# Side-chain edits in a minibinder against a winged helix-turn-helix protein

The target is a winged helix-turn-helix domain-containing protein from Eubacteriales.

Target sequence: MLFGSLQIDPQRRLVLQAGQAVDLTPMEFDILLLLAYRPGQVFTARQIYEAVAADSFDASWTGISSMVYKLRRKLGADIIETVRGHGYRFTPK

Starting binder sequence: PAFLQFMPPNVQESYRLADEAVEMIERLAEERGLTVAQSFAEVKVFLDPDDQRLFELAIPVRAEEKRRRAGQ

Folding the sequences together gives this model.
């Protein structure tokens, strides 16, 4: 998957930003992948949680906000937009 | 906040991202009938110490801004 300088390889679970590998936790990668499959679609924190939180994630969907924060720190503030009152969407470049 | 001007630019950017994340935490806390502190405790484990400090700084700053606006 290619979005400008961002590359996502679902099979290898690799993310490259301008050719440089970016280290993501498993949960961070799954959130990014979910959003990137449907660019521009708004996902609520609950929808993201239900899609990516396996049985091993006991925190509420509140934790999704901190993981989106981490993704934006690692990949750039512009890759994910916060839609006030609704959720998040993937907005490359 | 005026204090951000005294921080490096990368810290200023990180604070702005933390502010947006805390805003979401505030809404989810209200939805669930929790305090912001109770909701933040749930997410704290996903943050490294530097990020925790930014969230812990943004929480009271946002609370004070809300009180000031409510008193208009």
């Amino acid at each position: 998957m290619l979005f400008g300088s961002l590359q996502i390889d679902p099979q290898r679970r690799l993310v490259l930003q301008a050719g440089q590998a970016v280290d993501l936790t498993p949960m961070e990668f799954d959130i990014l992948l979910l959003l990137a499959y449907r660019p521009g679609q708004v996902f609520t924190a609950r929808q993201i949680y239900e899609a990516v939180a396996a049985d091993s994630f006991d925190a509420s969907w509140t934790g999704i906000s901190s993981m989106v924060y981490k993704l934006r720190r690692k990949l750039g503030a512009d890759i994910i937009e916060t839609v006030r009152g609704h959720g998040y969407r993937f907005t490359p470049k | 906040p005026a204090f951000l001007q005294f921080m490096p630019p990368n810290v200023q950017e990180s604070y702005r991202l933390a502010d947006e994340a805390v805003e979401m935490i505030e809404r989810l806390a209200e939805e669930r009938g929790l305090t912001v502190a109770q909701s933040f405790a749930e997410v704290k484990v996903f943050l490294d110490p530097d990020d925790q400090r930014l969230f812990e700084l943004a929480i009271p700053v946002r609370a004070e801004e809300k009180r000031r606006r409510a008193g208009q």

All structures and binding outcomes described here come from computation rather than experiment.

## 1. R27F and L28Q

Here R27F and L28Q together raise predicted binding greatly, and this design becomes the baseline. Binder Arg27 holds a positive charge near target Arg84, whereas Phe27 rests against Arg84 and Gly85, plausibly replacing repulsion with packing. Gln28, like Leu28, lies against target Trp61 and Thr62, and binder Glu31 gains a salt bridge to target Arg46. Neither edit can be credited alone.

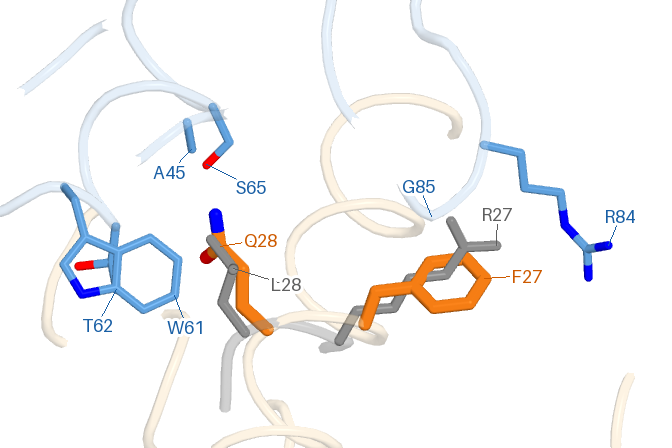
R27F and L28Q, with old side chains in gray, new ones in orange and target residues, including Trp61, Thr62, Arg84 and Gly85, in blue. In every panel, a dashed line is a polar contact in that particular model; some don't hold up in repeat predictions, and the text doesn't count them.

## 2. E31W

Carrying E31W, the binder forms a weaker predicted interaction than the baseline. Tryptophan reaches target Trp61 but gives up the salt bridge to target Arg46. The aromatic contact apparently does not repay the lost charge pair, so Glu31 stays.

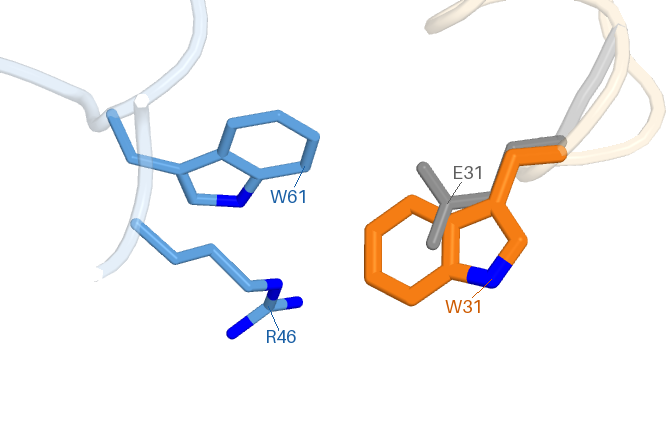
E31W beside target Arg46 and Trp61.

## 3. A41E

A41E seems to leave modelled affinity intact. Neither alanine nor glutamate at this helix 3 position makes lasting contact with the target, which probably explains the indifference. The edit is not kept.

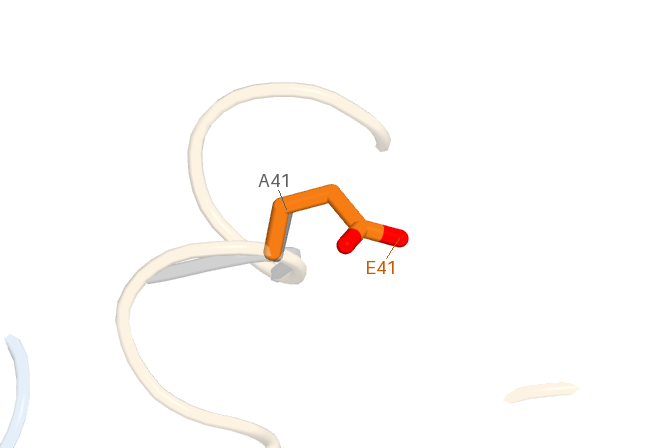
A41E, with no target residue near enough to draw.

## 4. N10D

For N10D, the prediction is essentially no change in binding. This helix 2 position has no persistent target partner as either amide or acid. Binder Glu20 loses its hydrogen bond to target Thr82 without evident cost, and the baseline stands.

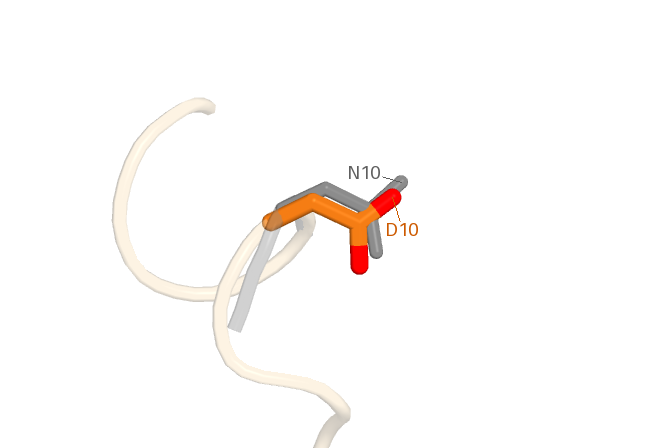
N10D, with no target residue within drawing range.

## 5. E20L

Against the baseline, E20L is predicted to give a poorer binder. In helix 2, Glu20 forms a salt bridge with target Arg72 and a hydrogen bond with target Thr82. Leucine can form neither and only grazes these residues, suggesting that the site favors a carboxylate. Glu20 is retained.

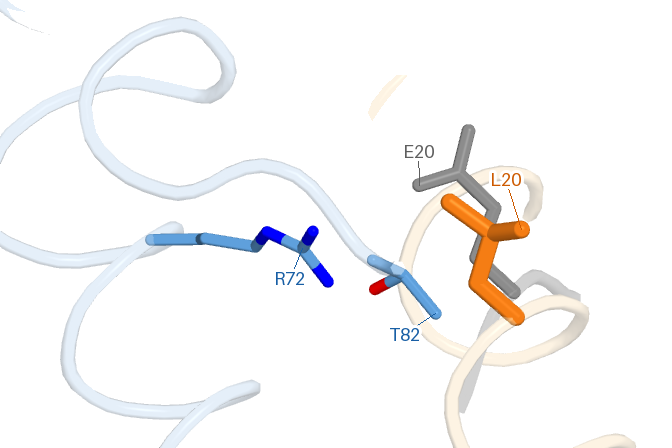
E20L beside target Arg72 and Thr82.

## 6. L17F and F27M

If the binder acquires L17F and F27M, the complex is expected to be much less stable. Phe17 meets the same target residues as Leu17: Tyr69, Arg72, Arg73 and Ala77. Further along helix 2, Met27 keeps target Gly85 but loses Arg84, which now has the like charge of binder Arg62 nearby. Crowding at position 17 or poorer packing at 27 could be responsible, and both edits are dropped.

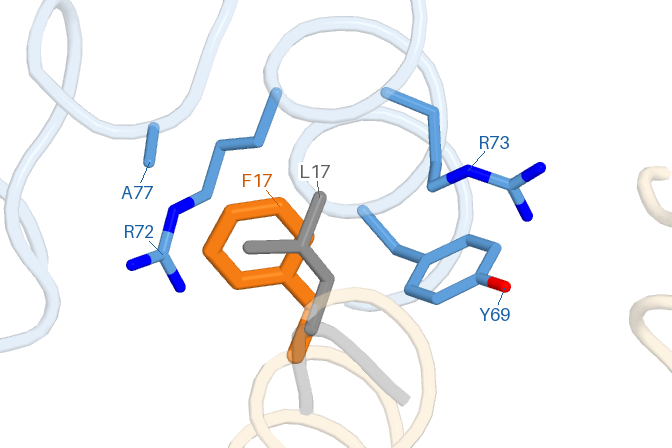
L17F among target Tyr69, Arg72, Arg73 and Ala77.

## 7. E31V

Here E31V lowers computed binding and is discarded. Valine finds no stable target partner, while binder Phe27 slips from target Arg84 and binder Glu20 loses its bond to target Thr82. As with tryptophan, the salt bridge to target Arg46 disappears, making it a plausible common cause.

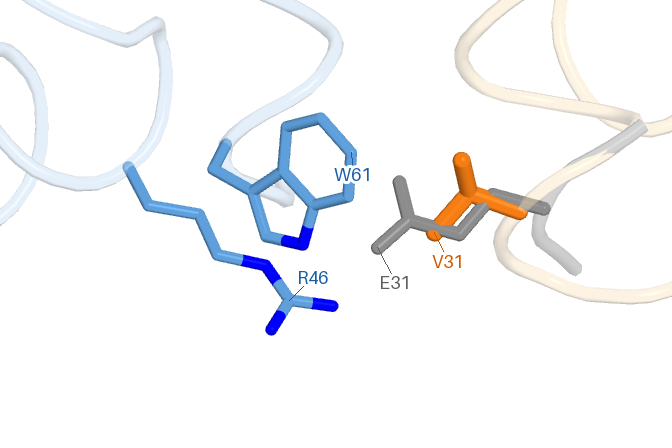
E31V with target Arg46 and Trp61.

## 8. S14A

With S14A, the predicted interaction is stronger than that of the baseline, and the edit is carried forward. Ser14, in helix 2, only brushes target Tyr69 and Arg73, whereas alanine settles against Arg73. Better nonpolar contact and alanine's greater helix propensity may both contribute.

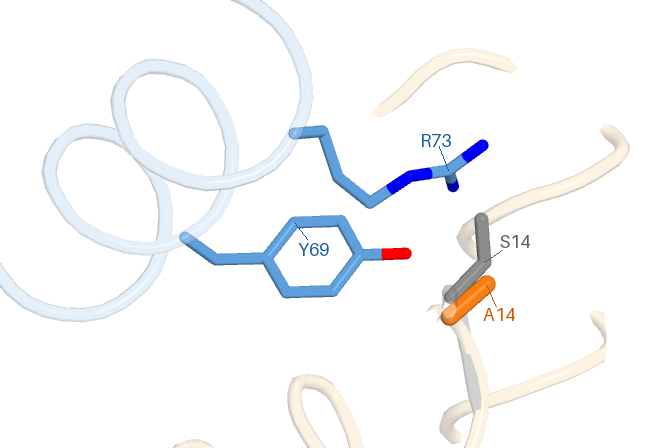
S14A beside target Tyr69 and Arg73.

## 9. Q28K

Q28K appears to diminish predicted affinity. Lysine keeps glutamine's contacts with target Trp61 and Thr62, but binder Glu31 loses its bridge to target Arg46. Binder Met24 and Arg32 also lose packing against target Arg84 and Thr62, respectively. The added positive charge may compete for Glu31, one helical turn away. Gln28 remains.

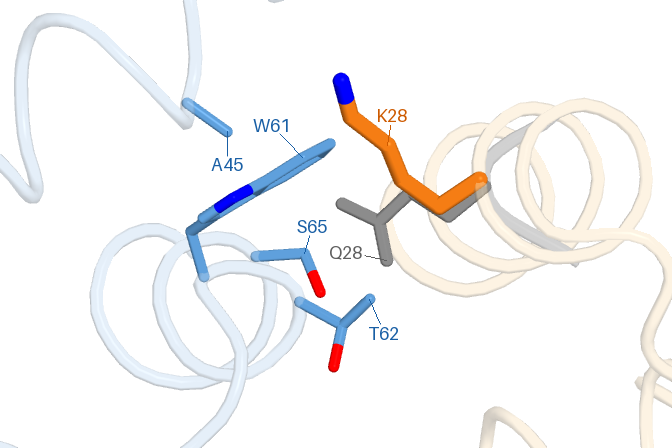
Q28K with target Ala45, Trp61, Thr62 and Ser65.

## 10. D51E

In short, D51E is expected to leave binding about the same. Asp51, in helix 4, hydrogen-bonds to target Tyr69 and pairs with target Lys70 and Arg73. Glutamate still touches Tyr69 but, of those polar links, keeps only the Lys70 bridge, while binder Asp48 loses its own. Retaining an acid near that lysine may suffice. The baseline is unchanged.

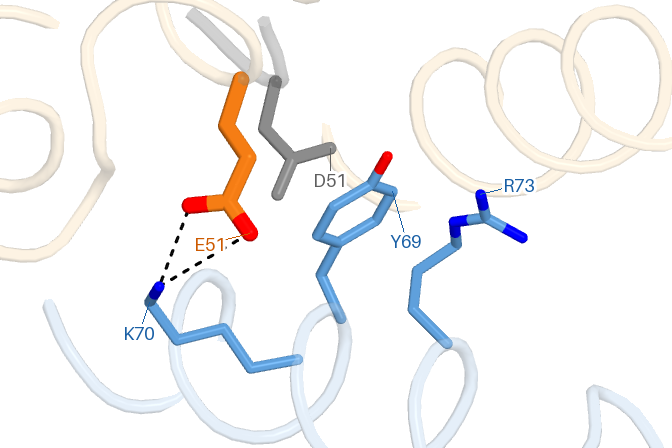
D51E beside target Tyr69, Lys70 and Arg73.

## 11. R32P and F46Y

Relative to the baseline, R32P and F46Y are predicted to make a far poorer binder, and neither is kept. Beforehand, Arg32 touches target Thr62, and Phe46, in helix 3, covers target Gly63, Ser66 and Met67. The edited binder cannot be placed reliably, so its contacts are unknown. Proline may disrupt helix 2, or the tyrosine hydroxyl may be difficult to bury.

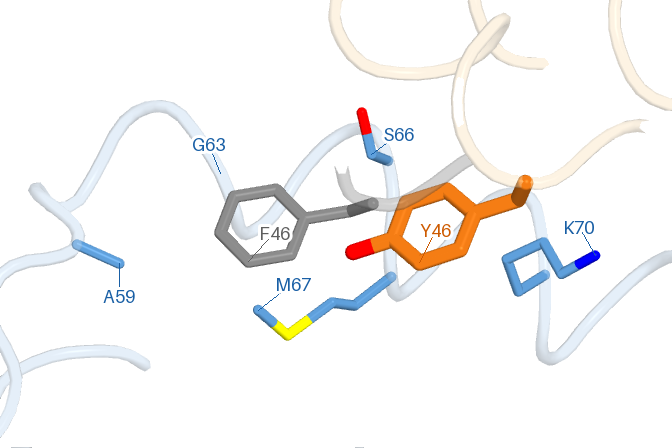
F46Y laid onto the earlier design's pose, with target residues including Gly63, Ser66 and Met67.

## 12. E20T

Should the binder acquire E20T, the modelled complex is far less stable, so Glu20 stays. No dependable binding geometry emerges. Threonine, like leucine earlier, lacks the charge to pair with target Arg72, and its short, β-branched side chain may also weaken the helix.

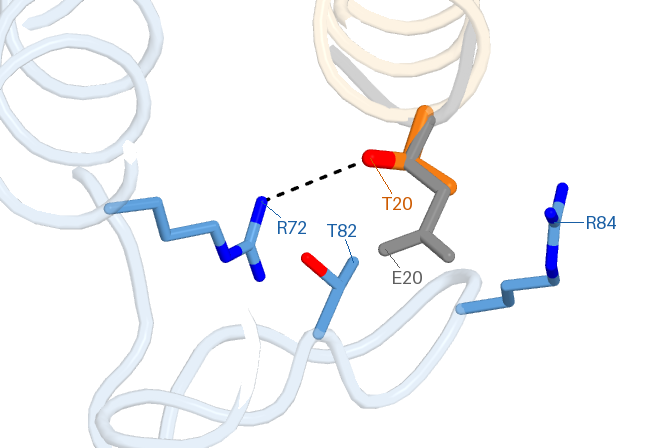
E20T with target Arg72, Thr82 and Arg84.

## 13. F27L

Here F27L lowers predicted binding and is set aside. Leucine only skims target Arg84 and Gly85, where phenylalanine fits closely, and binder Met24 loses target Arg84 and Gly87. This single edit suggests that a broad, flat ring suits the target loop better than an aliphatic chain, consistent with the Met27 design.

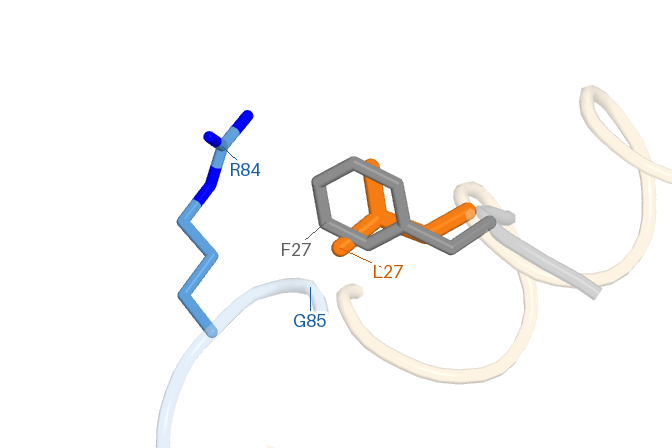
F27L beside target Arg84 and Gly85.

## 14. R16A and F55I

Carrying R16A and F55I, the binder has a much weaker computed interaction than the baseline. Ala16 removes a positive charge near target Arg72, which might be expected to help, but Ile55, in helix 4, loses phenylalanine's contact with target Tyr69. Binder Met24 and Phe27 also part from target Arg84. Lost aromatic packing is a plausible cause, though neither edit is tested alone. Both are dropped.

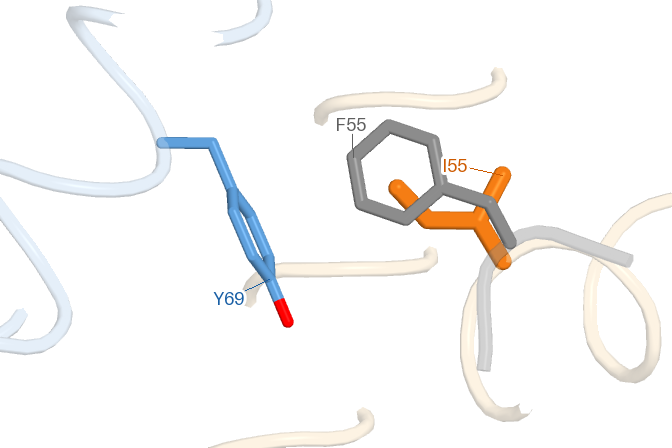
F55I beside target Tyr69.

## 15. L17E

L17E seems to diminish modelled affinity sharply. Glutamate keeps leucine's target neighbors and even adds a salt bridge to Arg72, although binder Met24 and Leu47 lose some packing. Burying a carboxylate against target Tyr69 and Ala77 probably costs more than the bridge returns. Leu17 is retained.

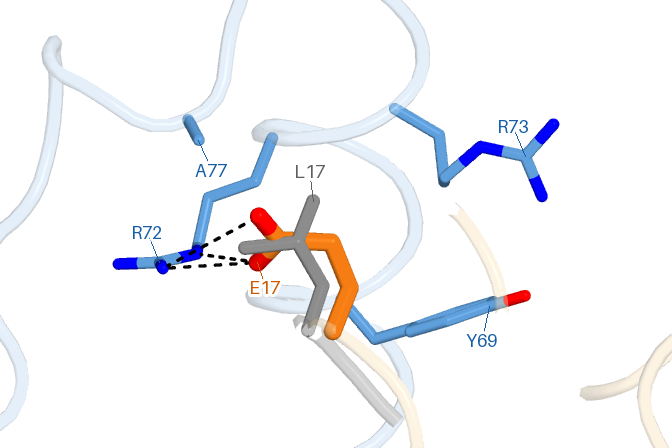
L17E among target Tyr69, Arg72, Arg73 and Ala77.

## 16. V43A

For V43A, the prediction is better binding, and the edit joins the baseline. In helix 3, alanine gives up target Gly63 but keeps the contact with target Thr62 and the backbone hydrogen bond to target Ser66. Binder Ile25 now meets target Thr62 and Ser65, and binder Gln28 trades its Thr62 contact for a hydrogen bond to Ser65. Despite some packing lost elsewhere, the smaller side chain may let helix 2 sit more favorably.

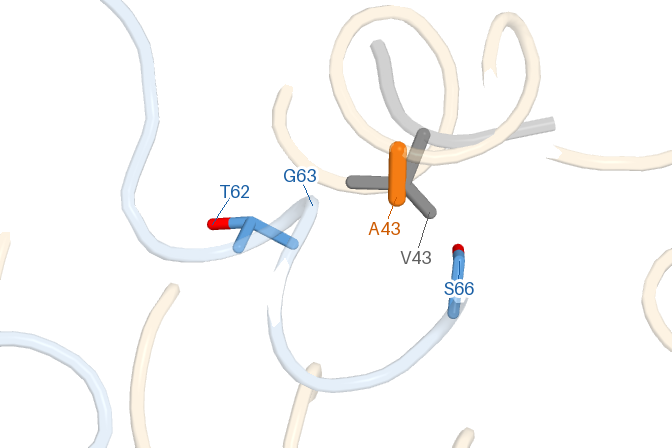
V43A beside target Thr62, Gly63 and Ser66.

## The resulting design and the target's preferences

The best design carries S14A, R27F, L28Q and V43A, and is predicted to bind far better than the starting one.

Final binder sequence: PAFLQFMPPNVQEAYRLADEAVEMIEFQAEERGLTVAQSFAEAKVFLDPDDQRLFELAIPVRAEEKRRRAGQ

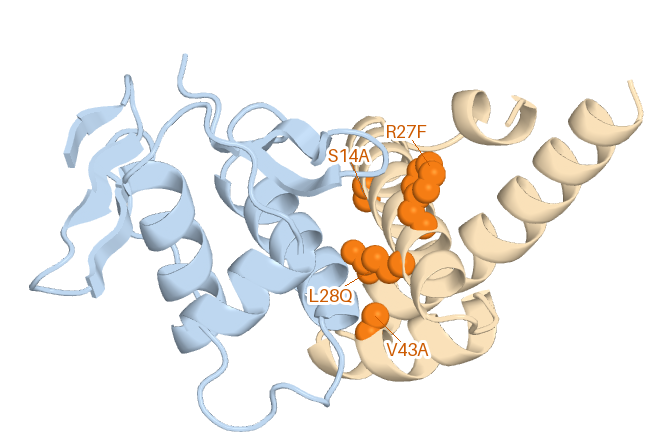
The final complex, with the target in pale blue, the binder in pale orange and side chains that differ from the start as orange spheres.

The predictions favor nonpolar packing around target Tyr69 and Arg73, supplied by binder Ala14, Leu17 and probably Phe55. At the target's Arg84–Gly85 loop, they favor an aromatic ring at binder position 27, with Met24 alongside. Near target Thr62 and Ser66, alanine is preferred to valine at binder position 43. Binder Phe46 and Leu47 extend this surface, although their individual contributions are untested.

Among the binder's polar positions, the predictions favor glutamate at 20 facing target Arg72, and neutral glutamine over lysine at 28, while accepting either acid at 51 near target Lys70. Glutamate also outperforms tryptophan and valine at 31, though its bridge to target Arg46 is not among the final design's contacts. Binder positions 10 and 41 tolerate acids without benefit.

The predictions argue against removing the charge at binder position 20, burying one at 17 or replacing the ring at 27. Less certainly, because the evidence comes from paired edits, they disfavor proline within helix 2 and positive charge beside target Arg84.